Side-chain substitutions in a minibinder designed against a bacterial pseudouridine synthase domain

The starting design was a 94-residue minibinder that laid two helices across strands and loops of its target, a bacterial pseudouridine synthase RsuA/RluA-like domain-containing protein. All structures and binding effects were predicted by computation, and none was measured experimentally.

Target sequence: MRPLDIIYIDNHLLVVRKPAGVLAQGDKTGDPTILEQGRMFLKERFNKPGNVFLGLVHRLDRPVSGVMVLARTSKAAGRLTTQFRTRDVDKHYWALVQGKVQESGLMIDRISRHGPTSHIARNGEGQEAELFYHRLGWKDGTSWVEIDLHTGRHHQIRVQFAHRGHPVLGDFRYGSKRGFPERSLALHAYKITIEHPVHKEPMTFTSDPEHYWPQAFR

Starting design: GDDDLSEIFQAFLATVDDPRERARLIELYHENYRLLRRLMRELAAAGRDEAEVFKIIFERLLDLARSDPNQGRNSPGYRAEIERIARERLRRRR

Predicted structure:
Amino acid sequence: MRPLDIIYIDNHLLVVRKPAGVLAQGDKTGDPTILEQGRMFLKERFNKPGNVFLGLVHRLDRPVSGVMVLARTSKAAGRLTTQFRTRDVDKHYWALVQGKVQESGLMIDRISRHGPTSHIARNGEGQEAELFYHRLGWKDGTSWVEIDLHTGRHHQIRVQFAHRGHPVLGDFRYGSKRGFPERSLALHAYKITIEHPVHKEPMTFTSDPEHYWPQAFR
Amino acid sequence: GDDDLSEIFQAFLATVDDPRERARLIELYHENYRLLRRLMRELAAAGRDEAEVFKIIFERLLDLARSDPNQGRNSPGYRAEIERIARERLRRRR
């Protein structure tokens, strides 16, 4: 049970670093989640006698690490959810993908979810998924990419890169031939910029990836 | 819906034969993405023809890119032209 890694906290926000392999929200496994850990932290830290509200306004897949913004009030949750829905949040990811990608690219697809997986949809079905990337480097059959994520569809980065023959390292579900340490994906939510739900000013939060990521990201 | 911007851009991009010009347009689209989406919502709310306005915007961006010897993708001039064209179309009746 790792201690909660807190990047920022105020009366409205709890910003944390999610480790790879930890659920953001509960599922049928009953395994521990960031949301539950956040509620326990707030209850203990502030001596709260009852249930503690903590709202999830966006998600990271279980094997993905990085910055997560949580809402401490229902008003903050609503305002943040609107920002994510209208694509007014800047989200940057780092990834290691198999093969040599182009120096940069725009990926626009439609994605459909089928249970625990997603795929590129046909015939106008699915939901729009858009990202822009640029290659930070290339070494040993692996591209290091920075990704500007415009939408947040289920497994979006994993699906869009795998569809083009460049699966994320460690992503065996989507065709990776290579593992990544700690049973993780080489996918990290590096930076997020939101408008503070009360103060209405931009705020940027970052988190570095784990030590086993290549030195070039540092 | 909200997805029309990407469809309009892809349709315009398909008309541009020069790979270097296509790459420049993609960079300009990416760098101005939130501005373009905000203007899409404003034009729709005002009852304007978003596809027509954005075609004019993308044509202007391409012209500016052709005349820019240093490929200034972050230039304030591109953003200013996007806003100018959109504001002119918002002021027009019908």

On the binder's first helix, Ser6, Phe9 and Gln10 covered a patch formed by target Leu106 and Ile108. The second helix ran from target Leu106 and Phe132, met by binder Ile26, past target Glu130 and His150, met by binder Tyr33. It then brought Arg34, Arg37 and Arg41 to the target's charged stretch from Arg87 to Asp90. Each trial altered the binder and was compared with the baseline, the best design up to that point.

1. Asp4→Ser raised predicted affinity. The aspartate, in a loop before the first helix, had made no stable contact, whereas serine hydrogen-bonded to target Glu128. Binder Asp3 also stopped resting against that glutamate, so reduced repulsion between acids may have contributed. Ser4 entered the baseline.

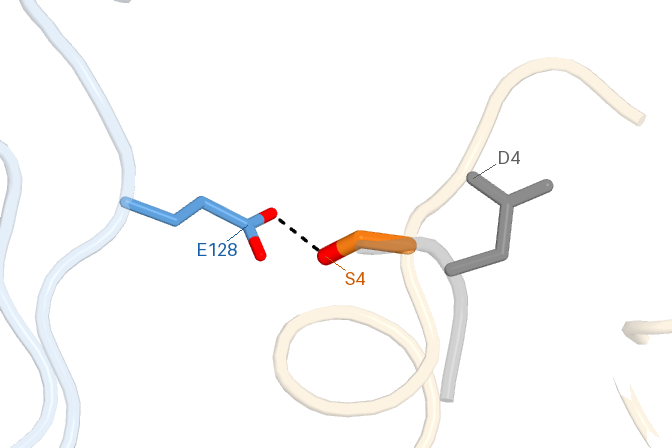
Asp4→Ser beside target Glu128, with the old side chain in gray, the new in orange and the target in blue. The close-ups each come from a single predicted structure, whose polar contacts are dashed; the text goes by what most predictions agree on, which may be fewer bonds.

2. With Tyr33→Asn, predicted affinity fell. Tyrosine had hydrogen-bonded to target Arg87 and lain against target Glu130 and His150. Asparagine kept the histidine contact and bonded to the glutamate, but lost the arginine. New salt bridges from binder Arg37 to target Glu128 and Glu130 did not compensate, suggesting that the ring's reach and surface mattered. Tyr33 was retained.

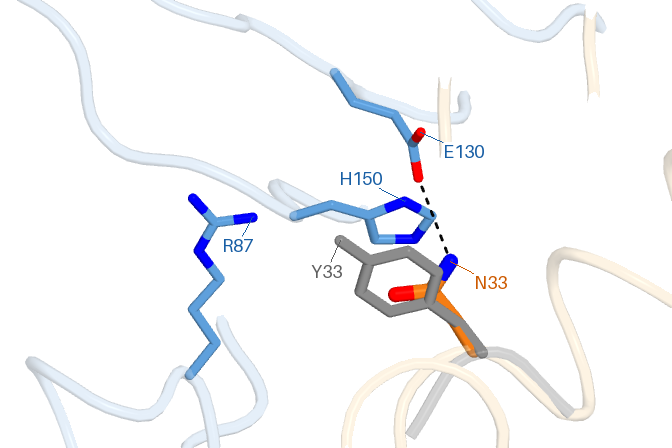
Tyr33→Asn with target Arg87, Glu130 and His150.

3. Ile26→Val left predicted affinity essentially unchanged. Both side chains reached from the second helix to target Leu106 and Phe132, so this hydrophobic contact apparently tolerated one carbon fewer. The baseline kept isoleucine.

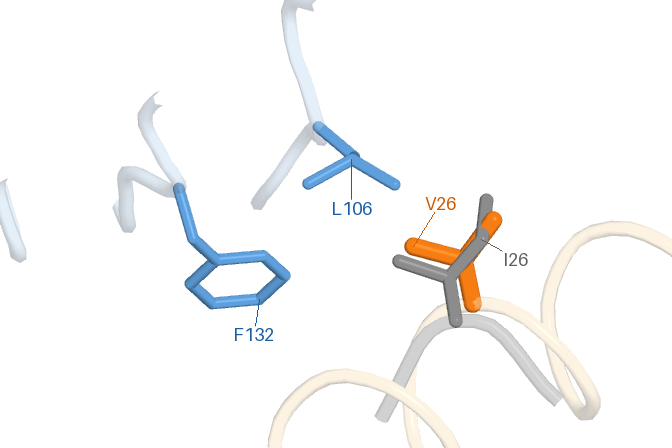
Ile26→Val with target Leu106 and Phe132.

4. Predicted affinity rose with His30→Ser. This second-helix histidine had touched target Phe132 and Asp148, and serine touched only the former. Binder Arg34 gained a hydrogen bond to the backbone of target Leu149, although binder Glu7 lost a salt bridge to target Arg110. The smaller residue may have given Arg34 room to settle, and it was carried forward.

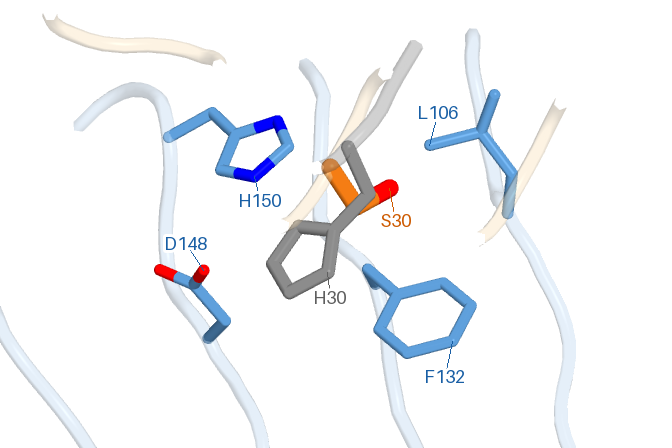
His30→Ser with target Leu106, Phe132, Asp148 and His150.

5. Ser6→Phe caused a large fall in predicted affinity. On the first helix, serine had sat against target Ile108 and hydrogen-bonded to target Glu128. The variant could not be placed reliably on the target, perhaps because the ring was too bulky and could not replace the bond. Serine stayed.

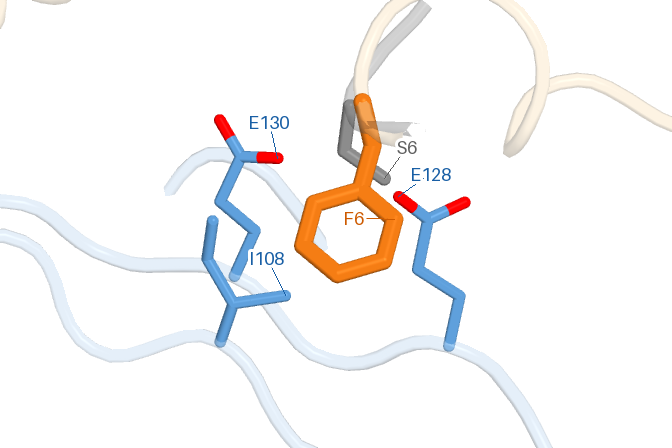
Ser6→Phe with target Ile108, Glu128 and Glu130.

6. Gln10→Ile lowered predicted affinity and was not adopted. Both residues met target Ile108 from the first helix, so the contacts did not explain why the more hydrophobic one fared worse.

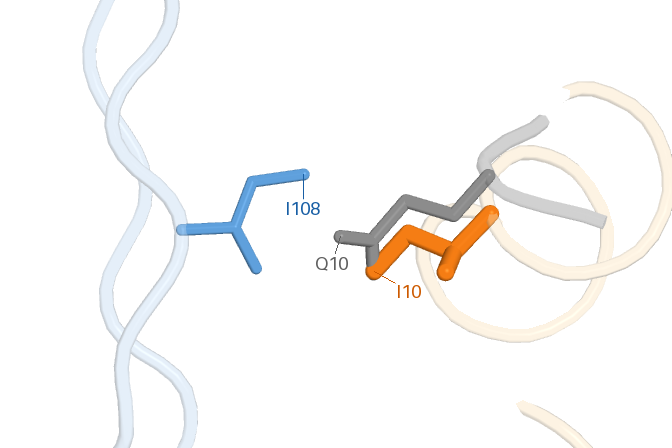
Gln10→Ile with target Ile108.

7. For Glu27→Ala + Arg34→Glu + Arg41→Lys, all on the second helix, predicted affinity fell sharply. Glu27 had only grazed target Ser104 and Phe132, while Arg41 had bonded to target Asp88 and the Thr86 backbone. Arg34 had formed salt bridges with target Asp90 and Asp148 and hydrogen bonds to the target backbone at Val89 and Leu149. No dependable binding arrangement emerged, and the set was discarded. The charge reversal was a plausible cause, but this trial did not isolate it.

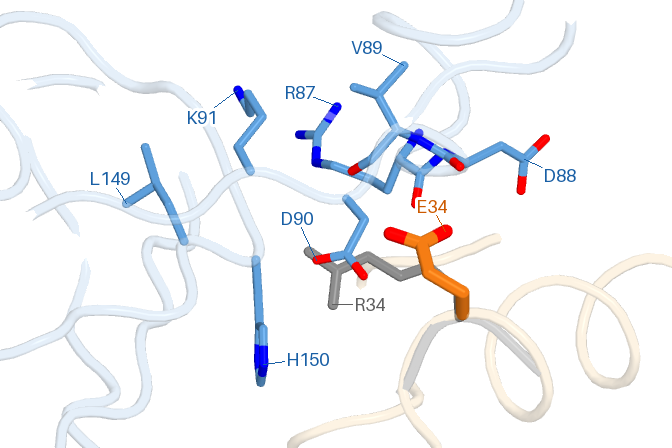
Arg34→Glu, overlaid on the earlier design's pose, with target residues including Asp88, Val89, Asp90 and Leu149.

8. Predicted affinity held about level after Phe9→Leu. Phenylalanine had leaned on target Leu106, which leucine only brushed, implying that this first-helix contact contributed little. The baseline was unchanged.

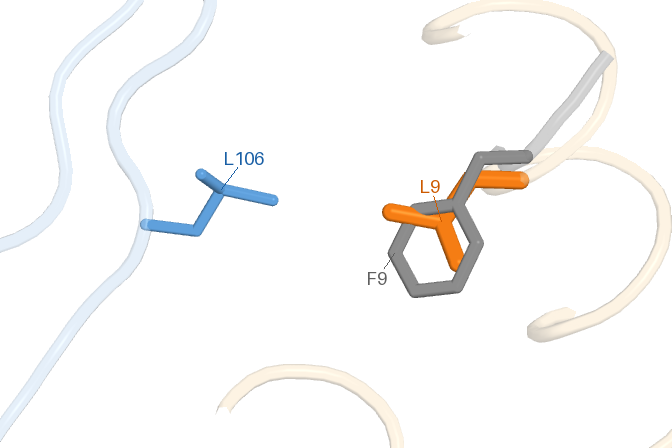
Phe9→Leu with target Leu106.

9. Arg34→Glu alone produced a steep fall in predicted affinity and was rejected. The binder again had no well-defined position on the target. Glutamate would be expected to repel target Asp90 and Asp148, and it could not donate arginine's hydrogen bonds to the backbone. This substitution was sufficient for a loss like that of trial 7, though the other two were not thereby shown to be harmless.

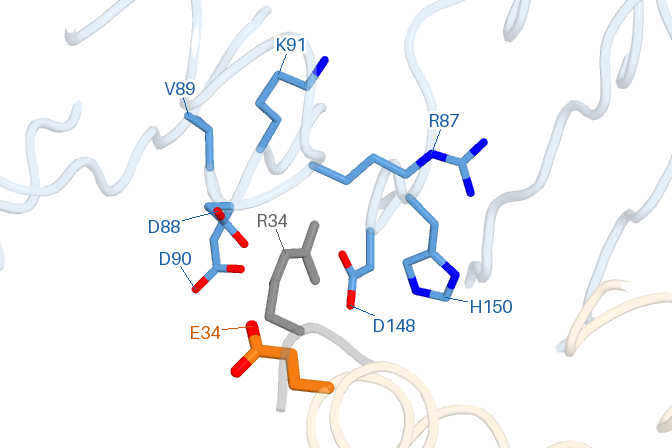
Arg34→Glu with target residues including Asp88, Asp90 and Asp148.

10. Tyr29→Lys brought predicted affinity down. From the second helix, tyrosine had covered target Leu106 and Glu130 and hydrogen-bonded to the latter. Lysine formed a salt bridge with that glutamate, which also gained a hydrogen bond from binder Ser6, but it lost the leucine contact. The ion pair seemed a poor exchange for aromatic packing, and tyrosine remained.

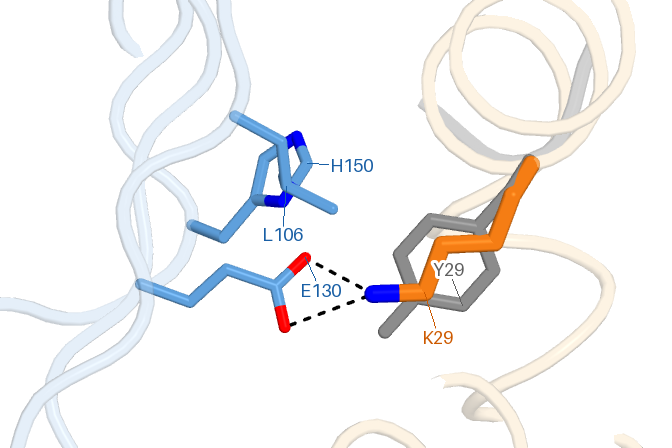
Tyr29→Lys with target Leu106, Glu130 and His150.

11. Under Arg34→Lys, predicted affinity fell. Lysine still touched target Asp88 and paired with target Asp90, but lost the bridge to target Asp148 and both backbone hydrogen bonds. Positive charge alone thus appeared insufficient, probably because arginine's broad guanidinium group could serve more partners at once. Arginine was kept.

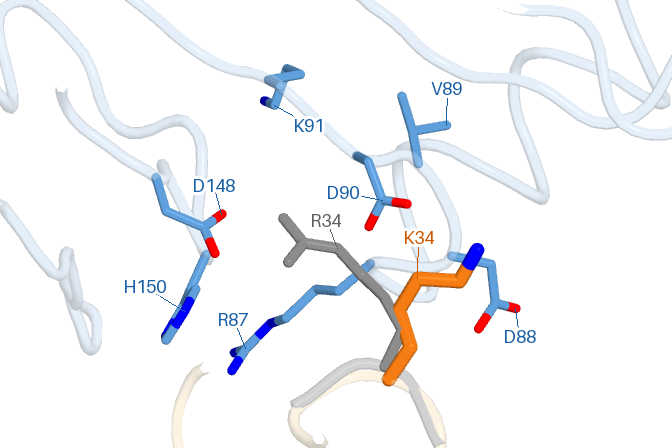
Arg34→Lys with target residues including Asp88, Val89, Asp90 and Asp148.

12. Phe9→Ala + Tyr29→Val + Arg34→Gln led to a large drop in predicted affinity and was set aside. The substitutions removed two rings from target Leu106 and the charge that had paired with target Asp90 and Asp148. No trustworthy complex was obtained, and the loss could not be apportioned among the three.

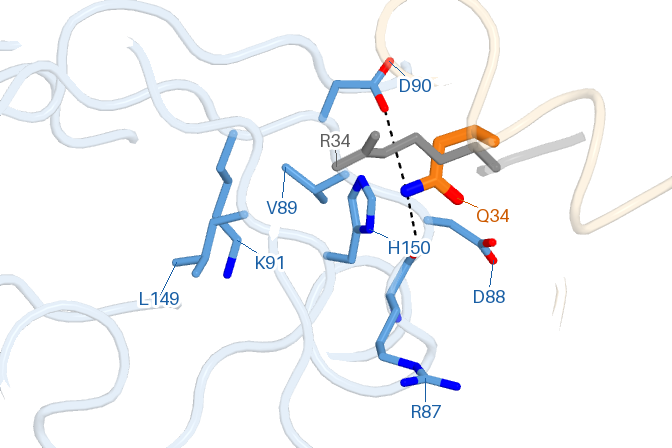
Arg34→Gln with target residues including Val89, Asp90 and Leu149.

13. Predicted affinity fell with Ser4→Thr + Phe9→Arg + Arg34→Thr. Thr4 lost the hydrogen bond to target Glu128, as did binder Ser6, while Arg9 still lay against target Leu106. Thr34 hydrogen-bonded to target Asp90 but lacked arginine's salt bridges and backbone bonds. Binder Gln10 and Tyr29 lost hydrophobic contacts, and binder Arg73 picked up a salt bridge to target Asp148. No single substitution could be blamed, and none was kept.

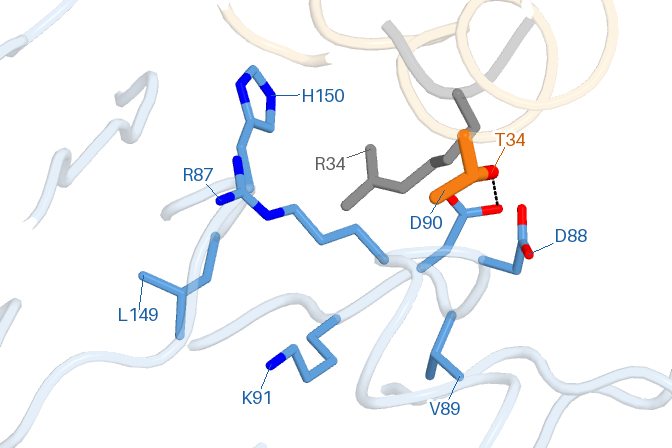
Arg34→Thr with target residues including Asp88, Val89 and Asp90.

14. Glu21→Asp + Ser30→Ala + Arg37→Tyr, all on the second helix, gave a rise in predicted affinity. Position 21 made no lasting contact in either form, and alanine preserved the contact with target Phe132. Tyr37 gave up arginine's hydrogen bond to the target Thr86 backbone, but rested on target Thr86 and Arg87 without bringing like charges together. Binder Tyr33 also gained packing against target Arg87 and Glu130. Relief of repulsion was a reasonable, though unisolated, explanation. All three joined the baseline.

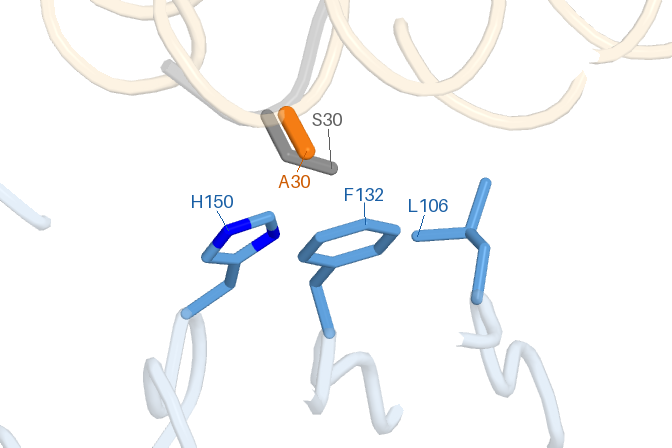
Ser30→Ala with target Leu106, Phe132 and His150.

15. After Tyr33→His + Tyr37→Asn + Arg41→Leu, predicted affinity declined. His33 hydrogen-bonded to target His150 but lost target Arg87 and Glu130. Asn37 touched target Arg87 and bonded to the target Thr86 backbone, while Leu41 forfeited the salt bridge to target Asp88. Binder Arg34 also lost its bond to target Leu149. The new hydrogen bonds apparently did not offset these combined losses, and the baseline stood.

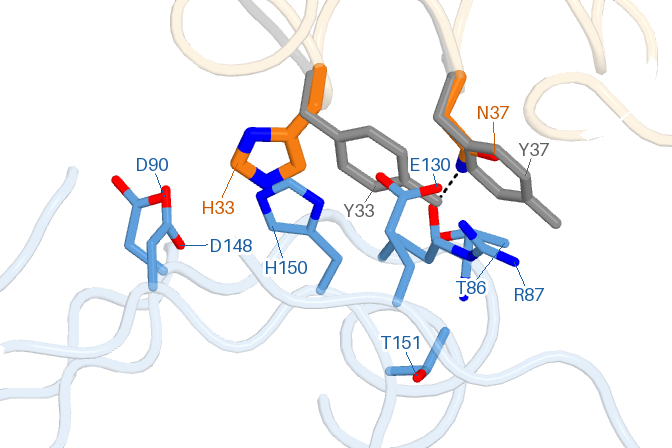
Tyr33→His + Tyr37→Asn with target residues including Thr86, Arg87, Glu130 and His150.

16. Tyr29→Val made predicted affinity fall steeply and was not retained. The variant's placement on the target was uncertain. Valine could not reproduce tyrosine's hydrogen bond to target Glu130 and was probably too short to span that residue and target Leu106. Lysine had at least engaged the glutamate, which may explain its milder penalty. Valine alone thus sufficed for a loss like that of trial 12.

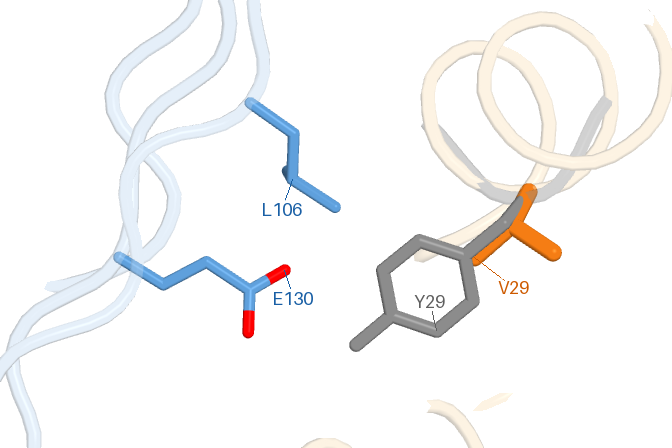
Tyr29→Val, overlaid on the earlier design's pose, with target Leu106 and Glu130.

The best design was that of trial 14, which differed from the start by Asp4→Ser + Glu21→Asp + His30→Ala + Arg37→Tyr. Its predicted affinity was far higher than the starting design's, and its interface was modelled with confidence.

Final design: GDDSLSEIFQAFLATVDDPRDRARLIELYAENYRLLYRLMRELAAAGRDEAEVFKIIFERLLDLARSDPNQGRNSPGYRAEIERIARERLRRRR

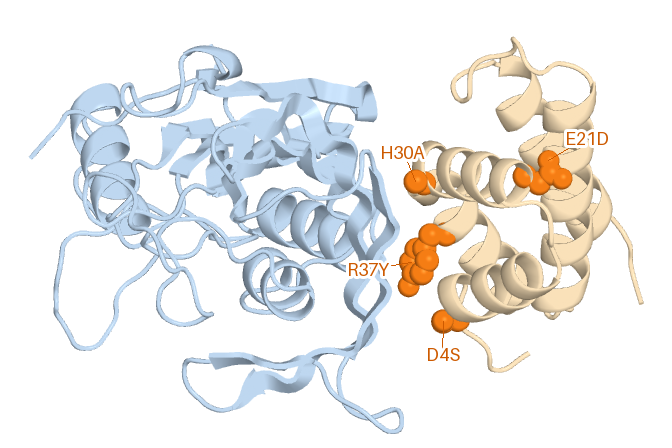
The final complex, with the target in pale blue, the binder in pale orange and side chains that differ from the start as orange spheres.

Overall, the predictions favored an interface carried by the binder's second helix. Position 34 called for arginine, linking target Asp90, Asp148 and nearby backbone. Positions 29 and 33 called for tyrosines, which combined packing with hydrogen bonds to target Glu130 and Arg87, respectively. A small residue suited position 30, and serines at 4 and 6 suited target Glu128. Binder Tyr37 and Arg41 were supported only by combined trials, while positions 9 and 26 tolerated somewhat smaller hydrophobic residues. The predictions disfavored shortening Tyr33, isoleucine at 10 and lysine at 29 or 34, and most strongly an acid at 34, valine at 29 or a bulky ring at 6.